User: I'm looking at a nanobody meant to bind an AraC family transcriptional regulator from a Betaproteobacteria bacterium. Proteins of this family typically switch bacterial genes on or off, and the sequence here may be one domain of the whole. What does the site look like?
The target is MSAITIETVHVKERPILCIRHIGPYQGIGLAFTALEDELAQLGIKAEAMLALYHDNPAVTPQASLRSDAAAQVCENHHIATQRLTADRIAAGRFARWIHKGPYSGLHTTWQAGYQAMHQLGLQSKGICYEEYLNDPCHTAPEDLMTAIYQQIE
The starting nanobody is QVQLVESGGGLVQTGDSLRLSCAASGRTDSIYAMGWFRQAPGKERELVAAIFWDIDITYYADFAKGRFTISRDNAKNMLYLRMSSLKPEDTAVYYCAARDVPFSVTAGRYYAYWGQGTQVTVSS

The two are predicted to dock like this:
Amino acid sequence: MSAITIETVHVKERPILCIRHIGPYQGIGLAFTALEDELAQLGIKAEAMLALYHDNPAVTPQASLRSDAAAQVCENHHIATQRLTADRIAAGRFARWIHKGPYSGLHTTWQAGYQAMHQLGLQSKGICYEEYLNDPCHTAPEDLMTAIYQQIE
Amino acid sequence: QVQLVESGGGLVQTGDSLRLSCAASGRTDSIYAMGWFRQAPGKERELVAAIFWDIDITYYADFAKGRFTISRDNAKNMLYLRMSSLKPEDTAVYYCAARDVPFSVTAGRYYAYWGQGTQVTVSS
């Protein structure tokens, strides 16, 4: 396993609009379908697209896993629809590392990052999420970049 | 790097059933989901149904619910569409498509791989 570079970063509060997915994390595309439809109907351009993960698959049944398809927005003031939730990722300290390559390889990069965190004595707390740094429609799969964030104390 | 070949199209009568097949080959280990799209003359291509490759979750367009069934056989790298109670308005070229990204399943721009299409014609 190639070495993973962990950065500890202070991340400012991130206002988001999100749609919850309940079930196996691989099905989050259903939530992204609804999210992208809602954003288009409202004419809102996302500053970033994110996936938030709230449960550990090792201890939570697949049918009960909670994740969010999310869009960071400039302002989420009172955007009220039946499907969109306005929320925020609180400011805090995060371990961050980068996945370069196809999204099918993300699982391996998550695991490598947690192994590196363990070796550095960093403890997982709170939330974790992915940020998709470039557009898959205009980027070769080998050049895709995804940032992985895990909250730490 | 993924090749898709459809089969099973043809001419049928109103009320008939038909099963479309799609053989996937190449680097299929990266597939996130597959889908069937259709395009009638003079119309835009539209999603019919999609299925996730590693889990039993499906998505159907409203017109397909209750009449069409998407399924897959991962061991054979096959995707299927069973269409029942066919109507003349189902006449179209049907395309198999595959994607390696987790975003909106209805957005055709996310499907990087497409078959050549198979014609389905439903007569009165």

Expert: All structures and outcomes here come from computation on modelled interfaces; none has been measured, so real binding is unknown. Residues are numbered sequentially along each chain.

The site centers on a target helix carrying G29, L30, F32, T33 and E36, with the loop P24 to G27 beside it. Y103, Y132, P136 and C137 add a second patch, so the surface is mostly greasy, with one important negative charge at E36. In the starting nanobody, CDR2 covers the loop and L30 with F52, I55, I57 and Y59. CDR3 does the rest: F103 sits among F32, Y103, Y132 and P136, while R109 and Y110 both reach E36. In CDR1, Y32 bonds to the backbone of Q26 and G29.

User: Take F52 in CDR2, which lies against the target's Q26, G27, G29 and L30. Which better describes the F52S candidate: a stronger binder than the starting design, or a weaker one?

Expert: A weaker one, by prediction, and plainly so; the starting design remains the running best. F52 offers a broad aromatic face to the loop and L30. S52 has no reliably modelled placement, so its new contacts can't be read. Serine is small and polar, so it probably can't replace that greasy cover.

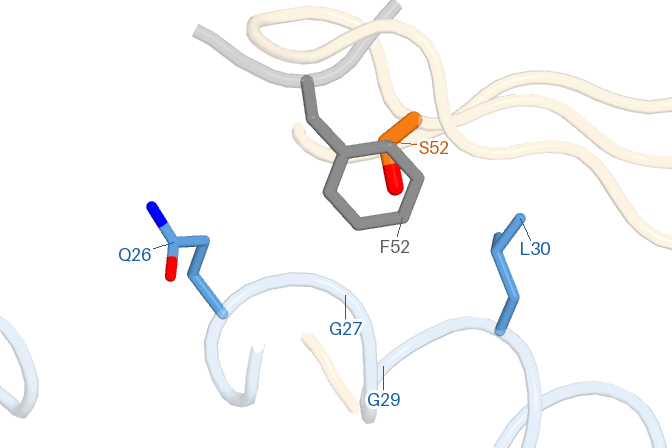
F52S in close-up, with the old side chain gray, the new one orange and the target's Q26, G27, G29 and L30 blue. Throughout, dashed lines are the polar contacts of just the one model drawn; only those that persist from model to model count as bonds in the text.

User: The next candidate makes two CDR3 edits, F103L/Y110F. How does the pair change affinity for the target?

Expert: It probably lowers it, and the predicted drop is large, so the running best stays. F103 begins among the target's F32, Y103, Y132 and P136; Y110 hydrogen-bonds to E36 and rests on P136 and C137. Neither replacement is placed with confidence. Leucine gives up an aromatic ring and phenylalanine gives up the hydroxyl, and either loss could matter. The pair can't say which does.

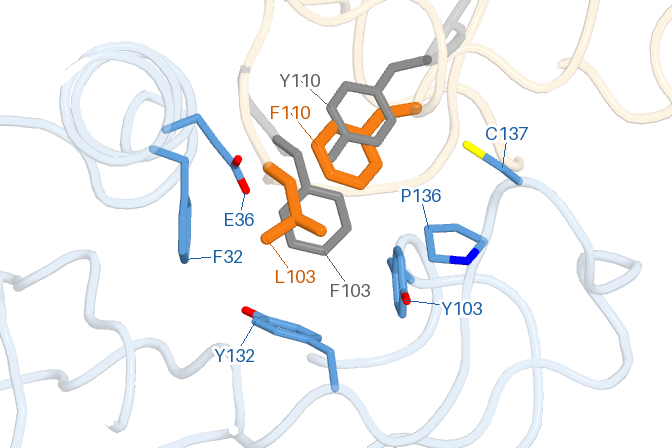
F103L/Y110F beside the target's F32, E36, Y103, Y132, P136 and C137.

User: S30 in CDR1 only grazes the target's S104. Can you tell me whether S30V improves or worsens binding?

Expert: Neither; it looks neutral in the predictions, and the edit isn't carried forward. V30 does gain a contact, resting against the target's P102. Both are nonpolar, so the match is reasonable, but one small contact at the rim is perhaps too little to shift the balance.

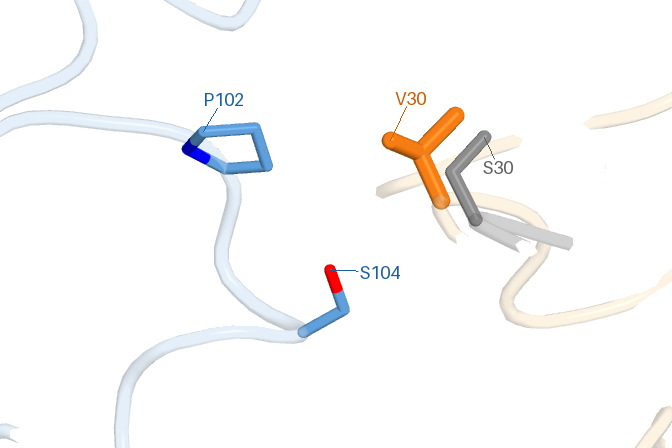
S30V near the target's P102 and S104.

User: Now I55F/S104T, one edit in CDR2 and one in CDR3. In which direction does the pair push binding?

Expert: Downward, and by a large predicted margin; the running best is unchanged. I55 packs against the target's P24 and Q26. The binder's S104 nestles by T33 and E36, and its backbone hydrogen-bonds to E36. Neither new side chain has a dependable pose. Both are bulkier than what they replace, so crowding is a plausible cause, though the blame can't be divided.

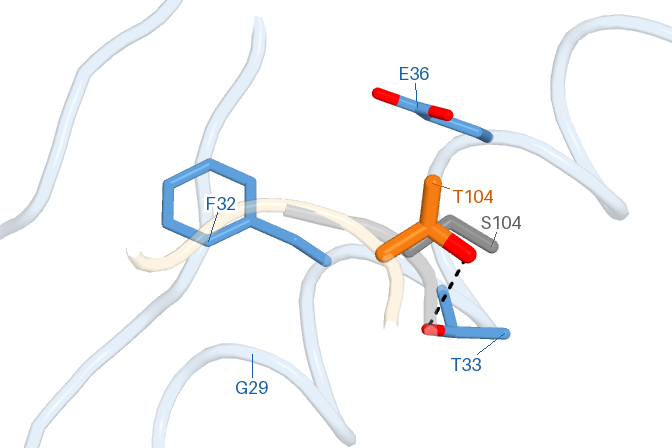
The S104T edit beside the target's G29, F32, T33 and E36.

User: R109, in CDR3, forms a salt bridge with the target's E36 and touches C137. Does R109S impair binding of this binder to the target?

Expert: Yes, binding is predicted to be impaired, plainly if not drastically, and R109 stays in the running best. Serine is short and uncharged, so it cannot keep the salt bridge. That lost charge pairing is the likely reason, even though the model gives no trustworthy position for S109.

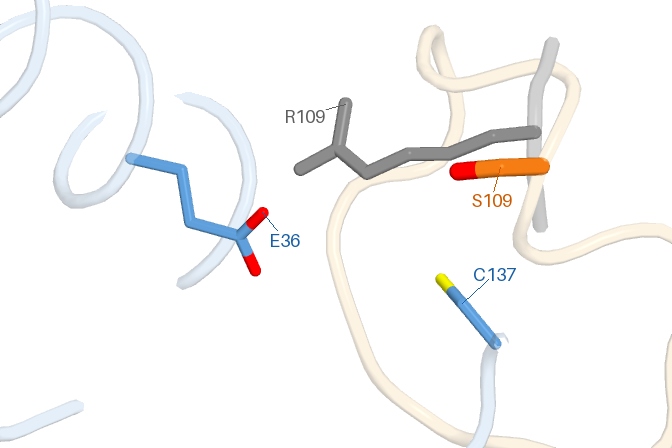
R109S facing the target's E36 and C137.

User: Next is Y32D/Y110R, joining a CDR1 edit to a CDR3 edit. True or false: compared with the running best, it changes binding to the target very little.

Expert: False; binding deteriorates sharply in the predictions, and neither edit is kept. Y32 starts with its side chain bonded to the backbone of Q26 and G29, while Y110 bonds to E36 and lies on P136 and C137. Neither replacement settles into a clear pose. At 110, arginine swaps an aromatic ring for a flexible charged chain, which may suit P136 less well, but the result belongs to the pair.

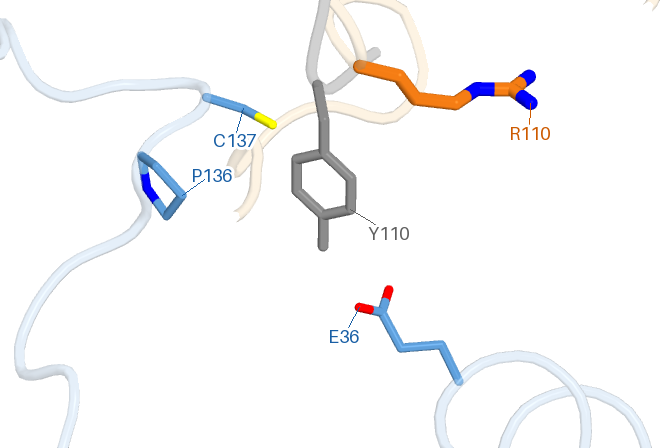
Y110R laid onto the earlier design's pose, near the target's E36, P136 and C137.

User: Back to R109, this time as R109P. Is this candidate better described as a stronger binder than the running best, or a weaker one?

Expert: A weaker one, with a large predicted loss, so the arginine stays. Proline, like serine, has no charge to offer the target's E36, and the salt bridge goes. It also stiffens the backbone, which might disturb the rest of CDR3. P109 isn't confidently placed, so that second effect is only a possibility.

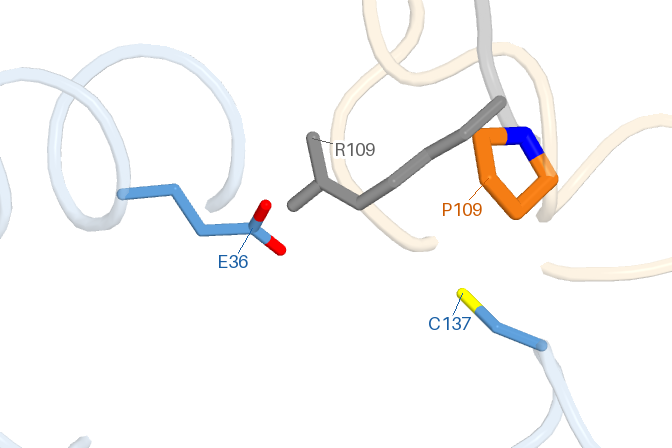
R109P facing the target's E36 and C137.

User: What about F52I, which keeps position 52 greasy but removes the ring? How does it change affinity for the target?

Expert: It probably lowers it, again plainly, and F52 remains in the running best. The phenylalanine spans Q26, G27, G29 and L30; the isoleucine has no well-defined pose. Since I52 is still nonpolar, greasiness alone seems insufficient here. The broad, flat ring is probably part of what this surface uses.

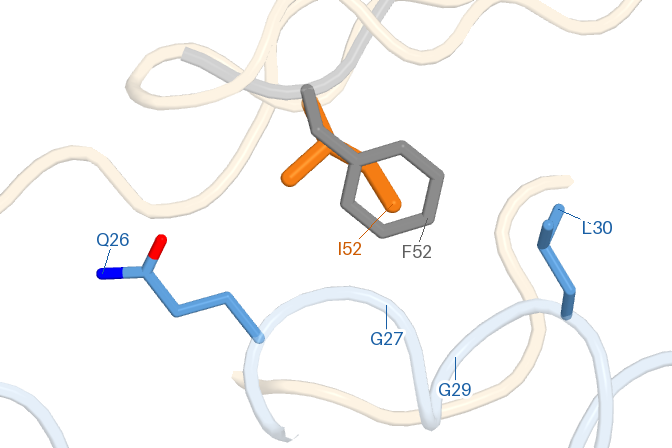
F52I over the target's Q26, G27, G29 and L30.

User: The following candidate is I55P/R109Q, touching CDR2 and CDR3 together. Does it improve or worsen binding to the target?

Expert: It worsens it, and the predicted fall is large; the running best stands. I55 had covered the target's P24 and Q26, and R109 had paired with E36. Neither new residue is modelled with confidence. Glutamine is polar but neutral, so it can't restore the salt bridge, a likely contributor. How much I55P adds is unknown.

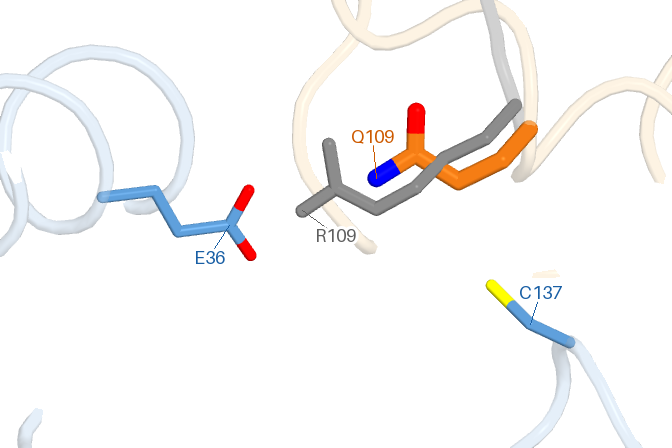
The R109Q edit beside the target's E36 and C137.

User: V101, in CDR3, rests on the target's Y103. In which direction does V101N push binding?

Expert: Upward, by a large predicted margin, and V101N becomes part of the running best. The contacts don't account for it: N101 still packs against Y103, and the binder's S104 even loses its backbone hydrogen bond to E36. One cautious inference is that a polar side chain suits this spot better than valine.

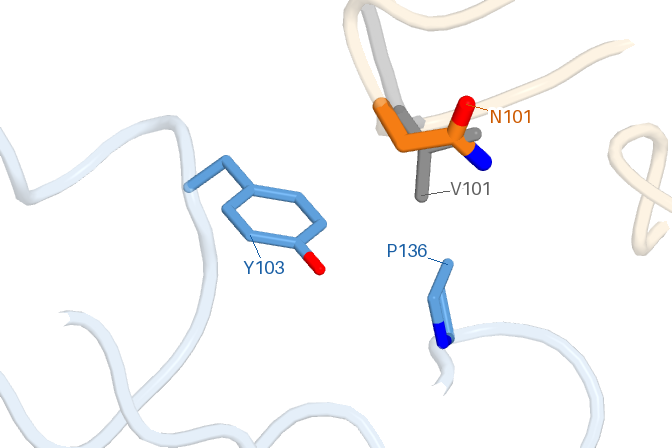
V101N beside the target's Y103 and P136.

User: On that new background, D100V/Y110R alters two CDR3 positions. Does it impair binding of this binder to the target?

Expert: Yes, binding is predicted to be badly impaired, and the running best keeps D100 and Y110. D100 makes only marginal contact with the target's Y103 and P141, whereas Y110 holds E36, P136 and C137. Neither new side chain has a reliable position. More contact is at stake at 110, so losing the tyrosine may weigh more, but the two edits aren't separated.

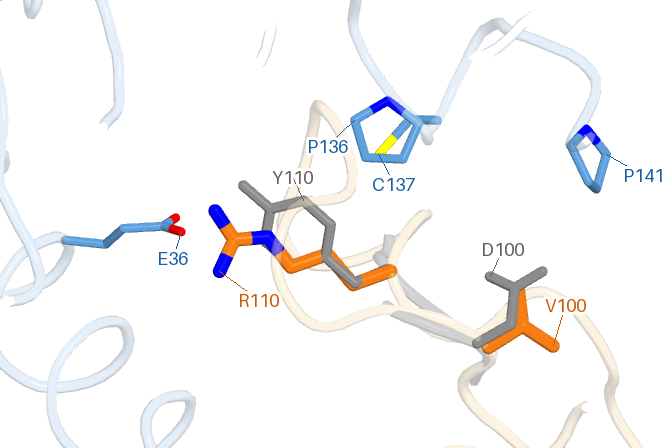
D100V/Y110R laid onto the earlier design's pose, with the target's E36, P136, C137 and P141.

User: Then comes S30L/D54S, in CDR1 and CDR2. Neither original residue has a steady contact with the target. True or false: compared with the running best, the pair changes binding very little.

Expert: False; binding improves plainly in the predictions, and both edits are carried forward. L30 now packs on the target's P102, a nonpolar match, while S54 just brushes Q26. Elsewhere, R27 of the binder gains a salt bridge with E142 and S104 regains its backbone bond to E36, though a backbone bond between the binder's P102 and G29 disappears. The credit is shared, as neither edit is tried alone here.

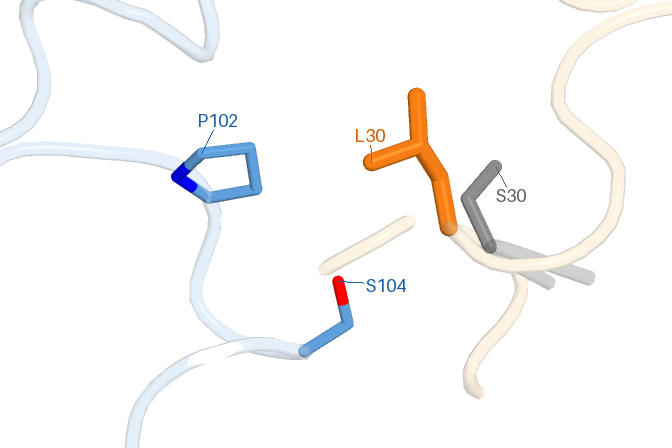
The S30L edit near the target's P102 and S104.

User: Consider Y59H/R109M. Y59 in CDR2 lightly touches the target's L30, and R109 is still paired with E36. Which is this candidate, a stronger binder than the running best or a weaker one?

Expert: A weaker one, by a wide predicted margin, so neither edit is kept. Here the new contacts are readable: H59 packs on L30, and M109 still packs on C137. What's missing is the salt bridge to E36, which methionine can't make. That is the likeliest reason, although Y59H can't be cleared.

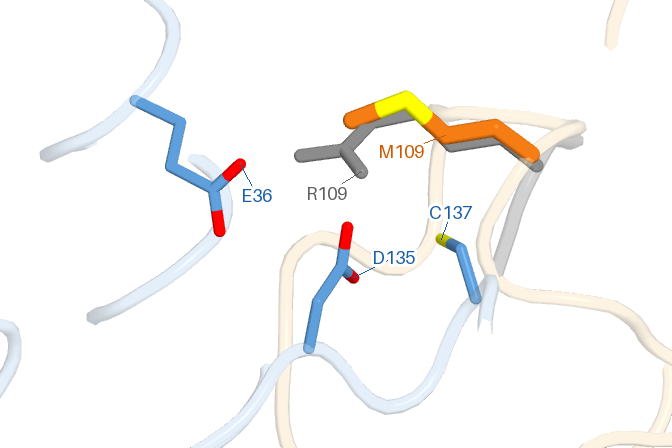
The R109M edit beside the target's E36, D135 and C137.

User: The next candidate is I57P/Y110R, with I57 packing on the target's L30 from CDR2. How does it change affinity for the target?

Expert: It probably lowers it, and heavily; the running best is unchanged. Both starting contacts, I57 on L30 and Y110 with E36, P136 and C137, give way to side chains without a confident placement. Proline could stiffen CDR2 and arginine lacks tyrosine's ring, but the cause can't be pinned to either.

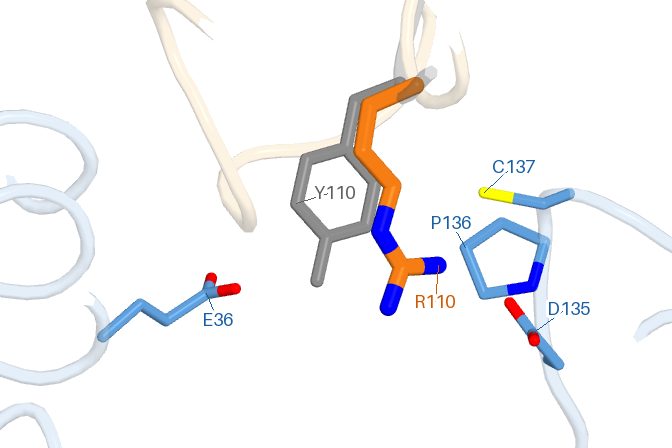
Y110R laid onto the earlier design's pose, near the target's E36, D135, P136 and C137.

User: What about I57S/N101F? The first trims the residue on L30; the second replaces the asparagine that now packs on the target's Y103 and P136. Does the pair improve or worsen binding?

Expert: It worsens it, with a large predicted loss, so I57 and N101 both stay. Neither new residue is placed reliably. Phenylalanine is much larger than asparagine and has no polar group, so it may fit poorly at 101. The I57S edit travels with it, however, and could share the blame.

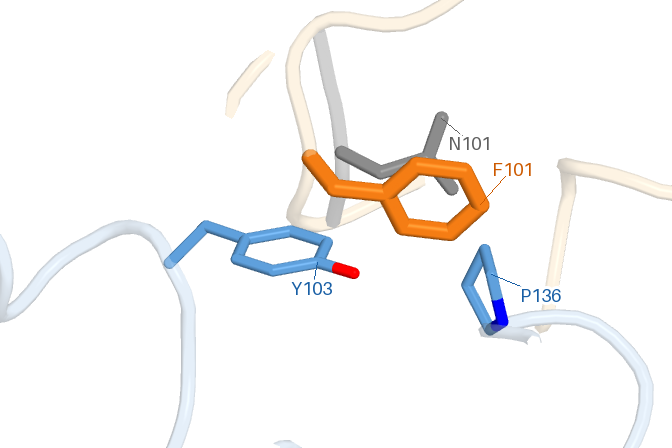
The N101F edit beside the target's Y103 and P136.

User: F52S again, now on the improved background. In which direction does it push binding?

Expert: Downward, and this time the predicted drop is large; F52 stays in the running best. S52 barely reaches Q26, leaving G27, G29 and L30 without the ring. I57 shifts off L30 onto P24, Q26 and G27, while S104 loses its backbone bond to E36 and V105 its contact with T33. Serine is probably too small to fill the space, and the neighbors don't make up for it.

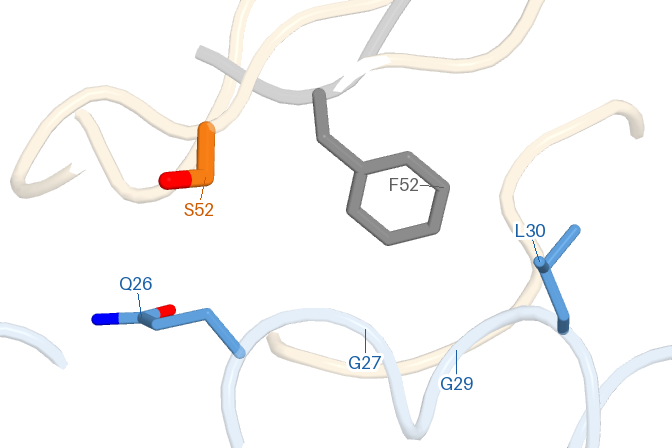
F52S on the improved background, with the target's Q26, G27, G29 and L30.

User: Now Y32D/I57S, in CDR1 and CDR2. On this background Y32 has no steady contact with the target, while I57 packs on L30. Does the pair impair binding of this binder to the target?

Expert: No, it improves binding in the predictions, plainly, and both edits join the running best. D32 only brushes Q26 and S57 only brushes L30, so direct contacts don't explain the gain. The binder's P102 does pick up packing on the target's Y132. Which edit helps more is unresolved.

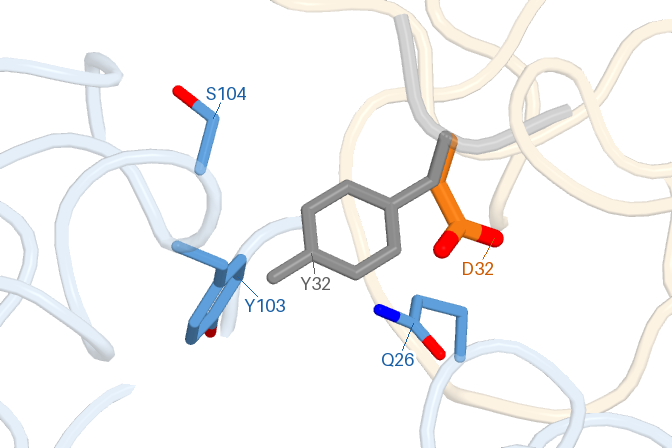
The Y32D edit near the target's Q26, Y103 and S104.

User: So which design comes out on top, and how does it differ from the start?

Expert: This last running best is the overall best, predicted to bind far better than the starting design. It carries S30L, Y32D, D54S, I57S and V101N, and its modelled interface is confident.
The final sequence is QVQLVESGGGLVQTGDSLRLSCAASGRTDLIDAMGWFRQAPGKERELVAAIFWSIDSTYYADFAKGRFTISRDNAKNMLYLRMSSLKPEDTAVYYCAARDNPFSVTAGRYYAYWGQGTQVTVSS

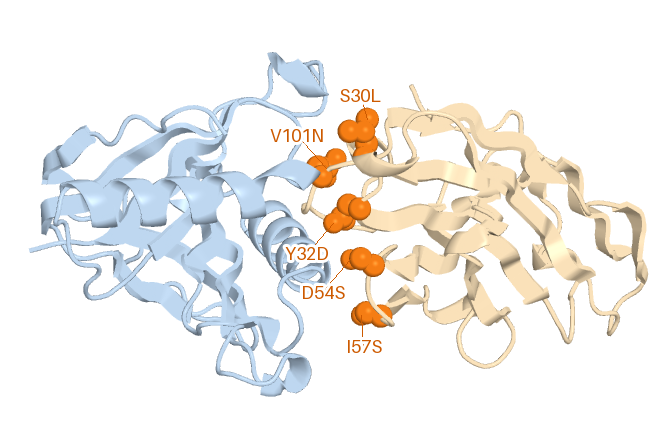
The whole final complex, with the target pale blue, the binder pale orange and the side chains that differ from the start as orange spheres.

User: What does this target want from a binder, then?

Expert: The predictions favor a large aromatic at 52, over the target's Q26, G27, G29 and L30. Serine and isoleucine each weaken predicted binding there on their own, so avoid both small and merely greasy replacements.

They also favor a positive charge at 109, opposite E36. Serine and proline fail alone in the predictions, and glutamine and methionine fail in pairs; none can keep the salt bridge.

At 110, keep the tyrosine, which combines a hydrogen bond to E36 with packing on P136 and C137. Phenylalanine and arginine both accompany large predicted losses, but always beside another edit. The same doubt covers F103, I55 and S104: keeping the aromatic, the mid-sized greasy residue and the small serine is prudent, not proven.

At 101, polar asparagine is favored over valine, and bulky phenylalanine looks risky, though it is only tried with I57S. At 30, valine is neutral alone, while leucine helps alongside D54S, so a greasy residue near P102 is reasonable.

Positions 32 and 57 look more adaptable: aspartate and serine are favored together in the final background, even though each appears in an earlier losing pair. An edit's value can depend on its partners and background, so it's worth testing edits singly before trusting them.